The starting design is an 85-residue helical minibinder set against elongation factor Tu from Corallococcus, whose sequence here may cover just one domain. All structures and binding outcomes that follow are computed, not measured.

Target: MRERLLIRAVVRLLTPEEGGSHGPMGKEFRPNWNIGSRADDGQMALDGGFVTLDDAGPLVPGQEKEAVIEPLLSEPWLHVAQGMEIPMHAGARVIGSARVLEIVWD

Starting binder: MSEEVKKKLKEAKKLLKELQEVAKKKKLDYEKVDYLLMQLLIVVKGEDGPEGMAYEPPKTDEQFREMLKTAIHQLKFYIKYLEKQ

Helix 2 of the binder lays L40, L41, V44 and K45 against target F50 and L72, and the following loop hydrogen-bonds to target R30. Helix 3 stretches across the site, from binder E66 beside target A92 to binder F77 and Y81 on target E75. Each variant is compared with the parent, the best design so far.

## Variant 1: H73D

Problem: What happens to affinity for the target when H73D is introduced into the binder?

Solution: Predicted affinity falls. On helix 3, H73 rests against target A45 and hydrogen-bonds to target D47. Aspartate may repel that acidic partner, but the variant cannot be placed reliably enough to tell.

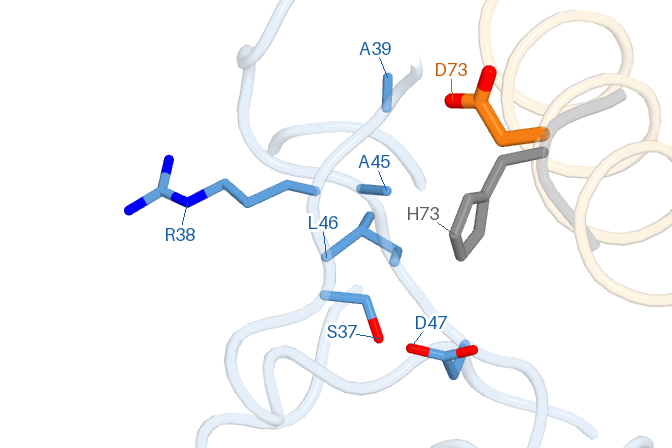
H73D near target A45 and D47, with the old side chain gray, the new one orange and target residues blue. Dashes in these pictures mark polar contacts in a single prediction; some don't hold up in repeat predictions, and the text doesn't count them.

## Variant 2: H73E

Problem: Does H73E leave binding intact?

Solution: No, it is predicted to impair binding severely. Again, no trustworthy pose emerges. Glutamate reaches farther than aspartate but carries the same charge, which plausibly suits the neighborhood of target D47 poorly.

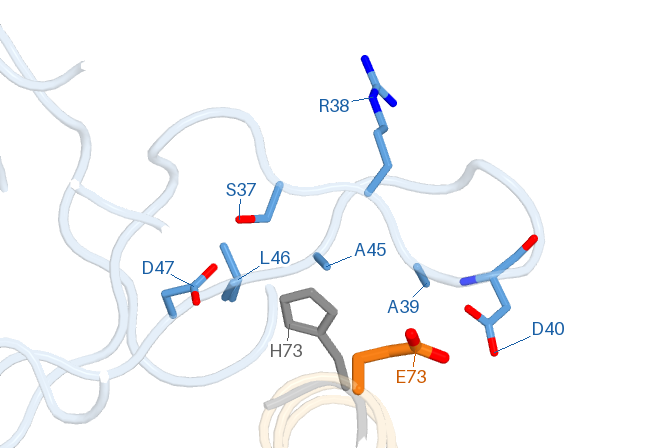
H73E laid onto the parent's pose, near target D40, A45 and D47.

## Variant 3: M38E

Problem: Would M38E hurt how this binder sticks to the target?

Solution: No, it is actually predicted to help. On helix 2, methionine only grazes target R30, whereas glutamate forms a salt bridge with it. The backbone of binder P50 also gains a hydrogen bond to that arginine. Charge pairing probably contributes, and this variant becomes the parent.

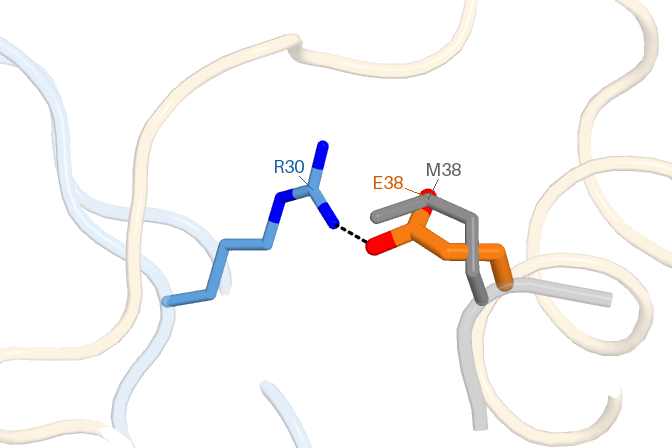
M38E beside target R30.

## Variant 4: P50D

Problem: Does the P50D variant bind the target more tightly than the parent?

Solution: No, modelled binding is weaker. The loop proline lies against target F50 and hydrogen-bonds through its backbone to target R30, which aspartate merely brushes. The binder shifts, gaining helix 3 contacts but losing its E38 salt bridge and some helix 2 packing. Proline's rigidity may help hold the loop in place.

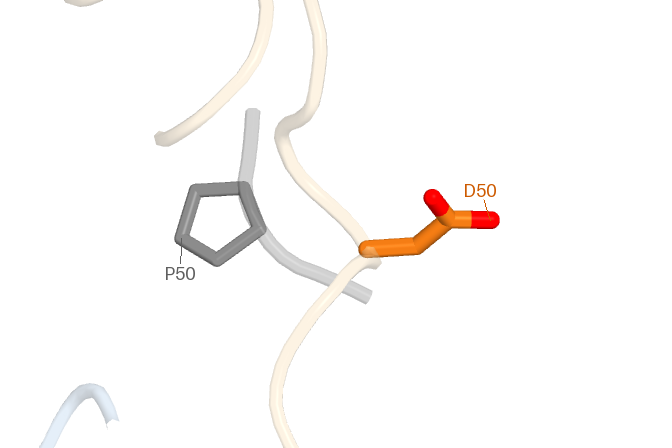
P50D, with the old binder laid onto the new pose.

## Variant 5: Y55L

Problem: What happens to affinity when the binder takes Y55L?

Solution: Computed affinity falls. In the loop, tyrosine touches target M25, while leucine also reaches target F29, P31, A90 and I95. Binder P50, however, loses its hydrogen bond to target R30. That loss may matter, but the contacts do not clearly explain why broader packing fares worse.

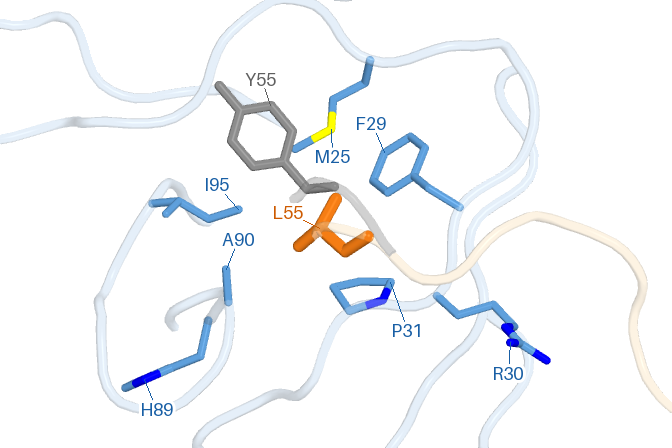
Y55L among target M25, F29, P31, A90 and I95.

## Variant 6: K76R

Problem: Does K76R leave binding intact?

Solution: No, it impairs predicted binding. The helix 3 lysine forms a salt bridge with target D40, while arginine finds no lasting contact. Both are positive, so the geometry of arginine's broad, flat tip may be the difficulty.

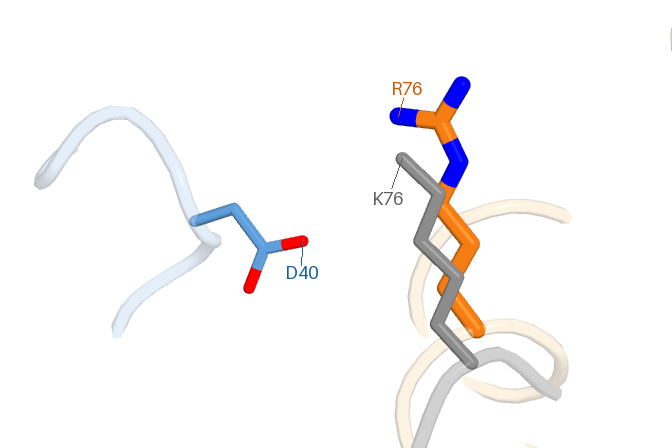
K76R beside target D40.

## Variant 7: H73E with M38E present

Problem: Would H73E hurt binding now that the parent carries M38E?

Solution: Yes, it is predicted to hurt. Histidine's packing against target A45 gives way to a glutamate that touches target A39 and sits near the negative charge of target D40. Repulsion from this acidic patch would fit every swap tried at position 73.

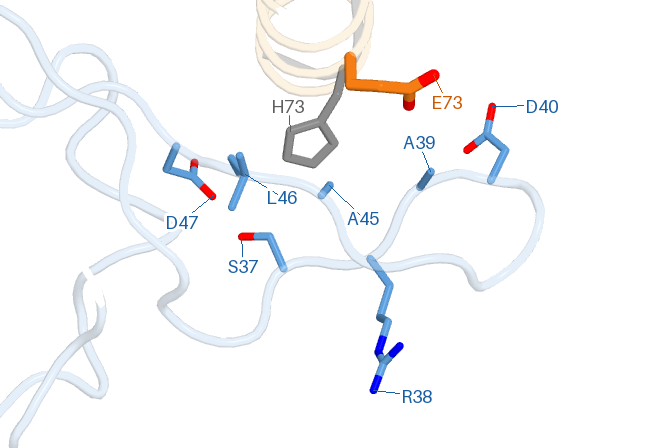
H73E near target A39, D40, A45 and D47.

## Variant 8: K69R

Problem: Does the K69R variant bind more tightly than the parent?

Solution: Yes, it is predicted to bind more tightly, and it becomes the parent. The helix 3 lysine hydrogen-bonds to target Q43. Arginine lies against target A39 and Q43 and hydrogen-bonds to the backbone of target M44, so its larger head may fit this loop better.

The whole binder also shifts, which blurs the cause. Its K45, Y55 and Q63 gain contacts with target R30, G91 and A92 respectively, while its E38 salt bridge and some L40 and V44 packing disappear.

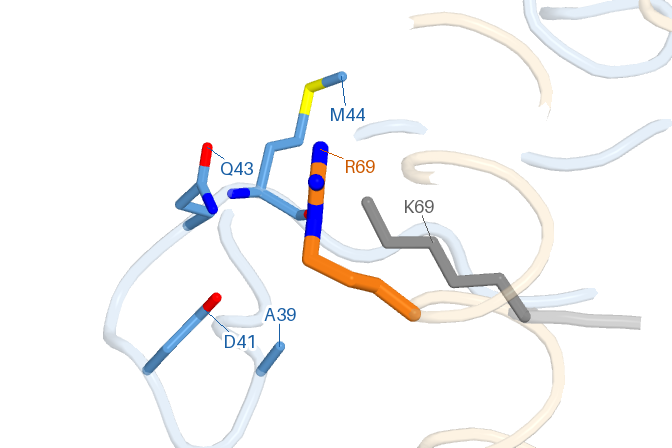
K69R beside target A39, Q43 and M44.

## Variant 9: K45Y

Problem: What happens to affinity when K45Y is introduced?

Solution: Predicted affinity rises sharply. In the parent's pose, this helix 2 lysine presses against target R30, positive against positive. Tyrosine removes that charge and settles onto target L72. The backbones of binder D48 and A54 gain hydrogen bonds to target R30, and binder Y78 meets target L73, though binder R69 loses its bond to target M44. Relieved repulsion and hydrophobic packing probably both help, and the swap is carried forward.

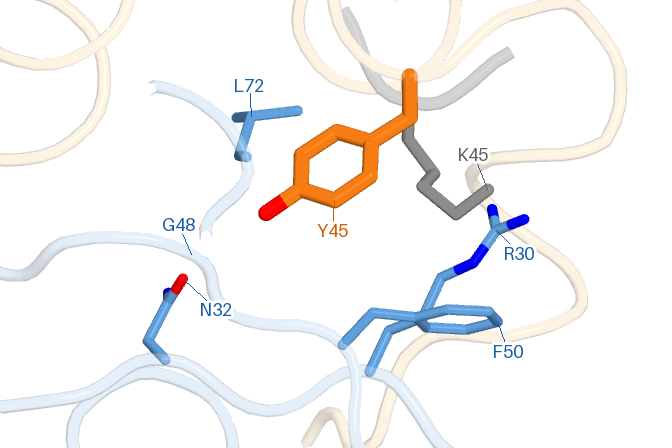
K45Y among target R30, N32, F50 and L72.

## Variant 10: Q74H

Problem: Does Q74H leave binding intact?

Solution: No, predicted binding suffers greatly. The helix 3 glutamine hydrogen-bonds to target N32 and the backbone of target L46. Histidine instead touches target D47 and L72 and bonds to the backbone of target G48. Binder R69 and H73 gain hydrogen bonds, while binder E56 loses one. The ring apparently cannot replace the pair of bonds made by a flexible amide.

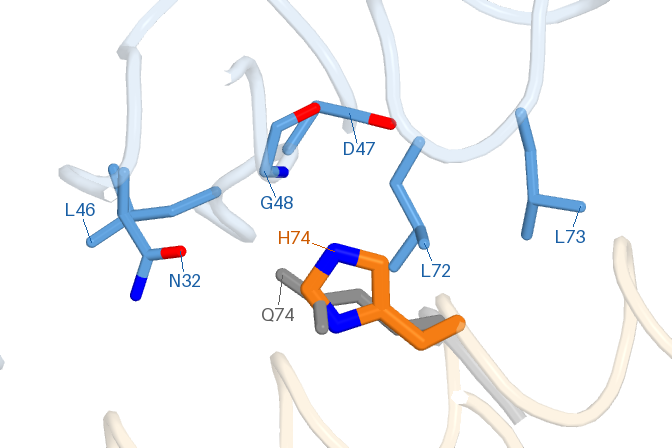
Q74H among target N32, L46, D47, G48 and L72.

## Variant 11: A54G

Problem: Would A54G hurt how the binder sticks?

Solution: Yes, it is expected to hurt. The loop alanine rests on target P31 and shares a backbone hydrogen bond with target R30. Glycine only skims the surface, and binder G52 and E56 lose hydrogen bonds too, although binder R69 regains one. Removing the methyl group probably costs packing and loosens the loop.

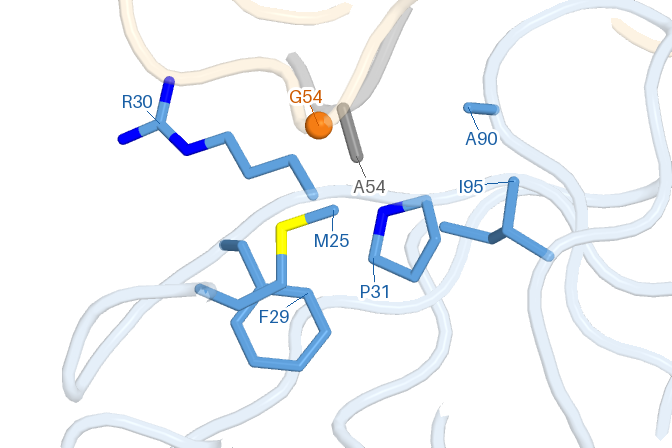
A54G near target F29, R30 and P31.

## Variant 12: K80R

Problem: Does the K80R variant bind more tightly than the parent?

Solution: No, computed binding is essentially unchanged. From helix 3, either side chain forms a salt bridge with target E75, suggesting that charge matters more than shape here. The parent keeps lysine.

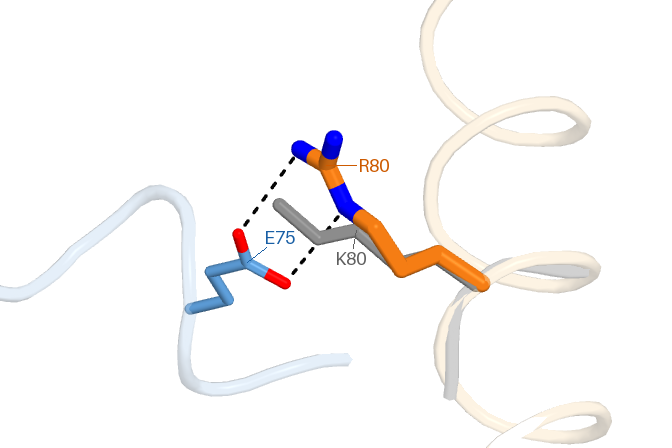
K80R beside target E75.

## Variant 13: L40W/E66L

Problem: What happens to affinity when the binder takes L40W/E66L?

Solution: Predicted affinity rises, and both swaps join the parent. On helix 3, E66 hardly reaches target A92, whereas leucine nestles against the nonpolar target residues M44, L46 and A92. On helix 2, L40 has no persistent contact, and tryptophan just grazes target N32. Binder Y45 and R69 gain hydrogen bonds to target N32 and M44, while binder E56 loses its bond to target S21. The new leucine packing is a plausible explanation, but neither swap is tested alone, so neither can take the credit.

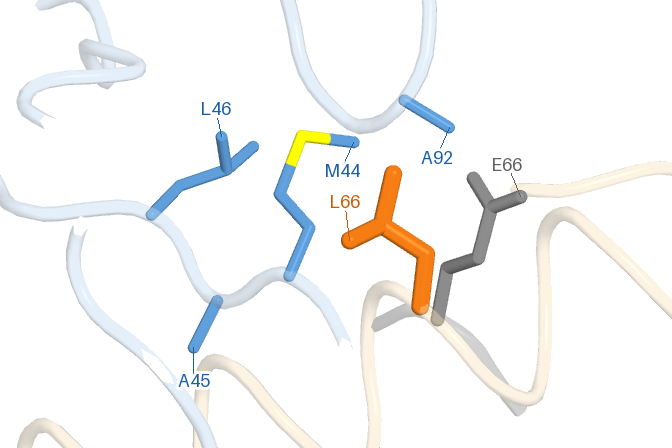
E66L beside target M44, L46 and A92.

## Variant 14: Y55I

Problem: Does Y55I leave binding intact?

Solution: Yes, predicted binding is essentially untouched. The loop tyrosine leans on target G91, and isoleucine keeps no regular contact, while binder H73 gains a hydrogen bond to target S37. The tyrosine contact may be minor, or its loss may be offset. The parent stays as it is.

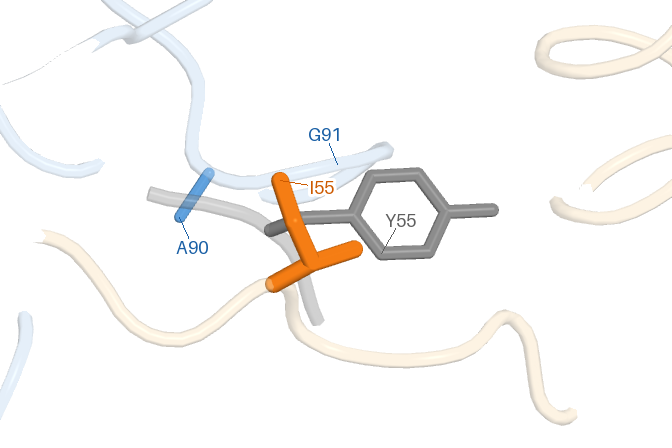
Y55I near target A90 and G91.

## Variant 15: K84N

Problem: Would K84N hurt how the binder sticks?

Solution: No, the prediction shows no real effect. At the end of helix 3, lysine scarcely touches target E75 and asparagine has no stable partner, so there seems little to lose. The swap is not kept.

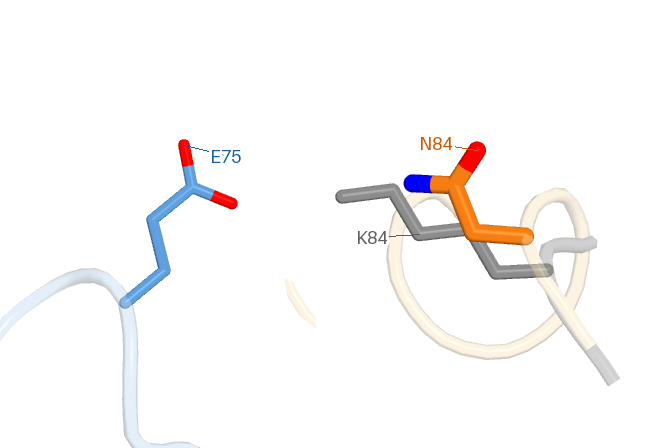
K84N near target E75.

## Variant 16: M53P

Problem: Does the M53P variant bind more tightly than the parent?

Solution: No, modelled binding is about the same. Both loop residues only brush target R30, which may explain the tolerance. The backbone of binder Y45 gains a hydrogen bond to that arginine without evident benefit, and the parent keeps methionine.

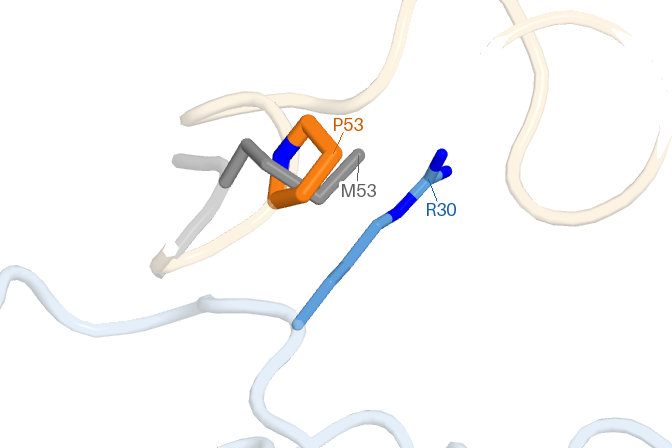
M53P beside target R30.

## The best design and what the target favors

The best design is M38E/L40W/K45Y/E66L/K69R. It is predicted to bind far better than the start, with a confidently modelled interface.

Final binder: MSEEVKKKLKEAKKLLKELQEVAKKKKLDYEKVDYLLEQWLIVVYGEDGPEGMAYEPPKTDEQFRLMLRTAIHQLKFYIKYLEKQ

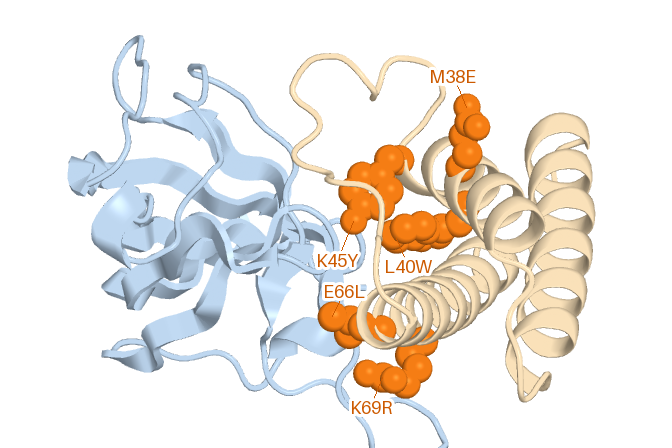
The final complex, with the target pale blue, the binder pale orange and side chains that differ from the start as orange spheres.

Helix 3 carries most of the interface. Along it, the predictions favor arginine at 69 against target A39, Q43 and M44, histidine at 73 beside target D47, glutamine at 74 bonding to target N32 and L46, and lysine at 76 paired with target D40. Either lysine or arginine serves at 80. Leucine at 66 covers a nonpolar patch and is favored together with tryptophan at 40.

On helix 2, the predictions favor tyrosine at 45 against target F50 and L72. Glutamate at 38 helps when introduced, though its salt bridge does not survive the later shift. The binder's loop holds target R30 through backbone hydrogen bonds and does better keeping proline at 50 and alanine at 54.

The predictions argue against acids at binder position 73, histidine at 74, arginine at 76, and a lysine at 45 crowding target R30. In the loop, they disfavor aspartate at 50, glycine at 54 and, at least in the earlier pose, leucine at 55.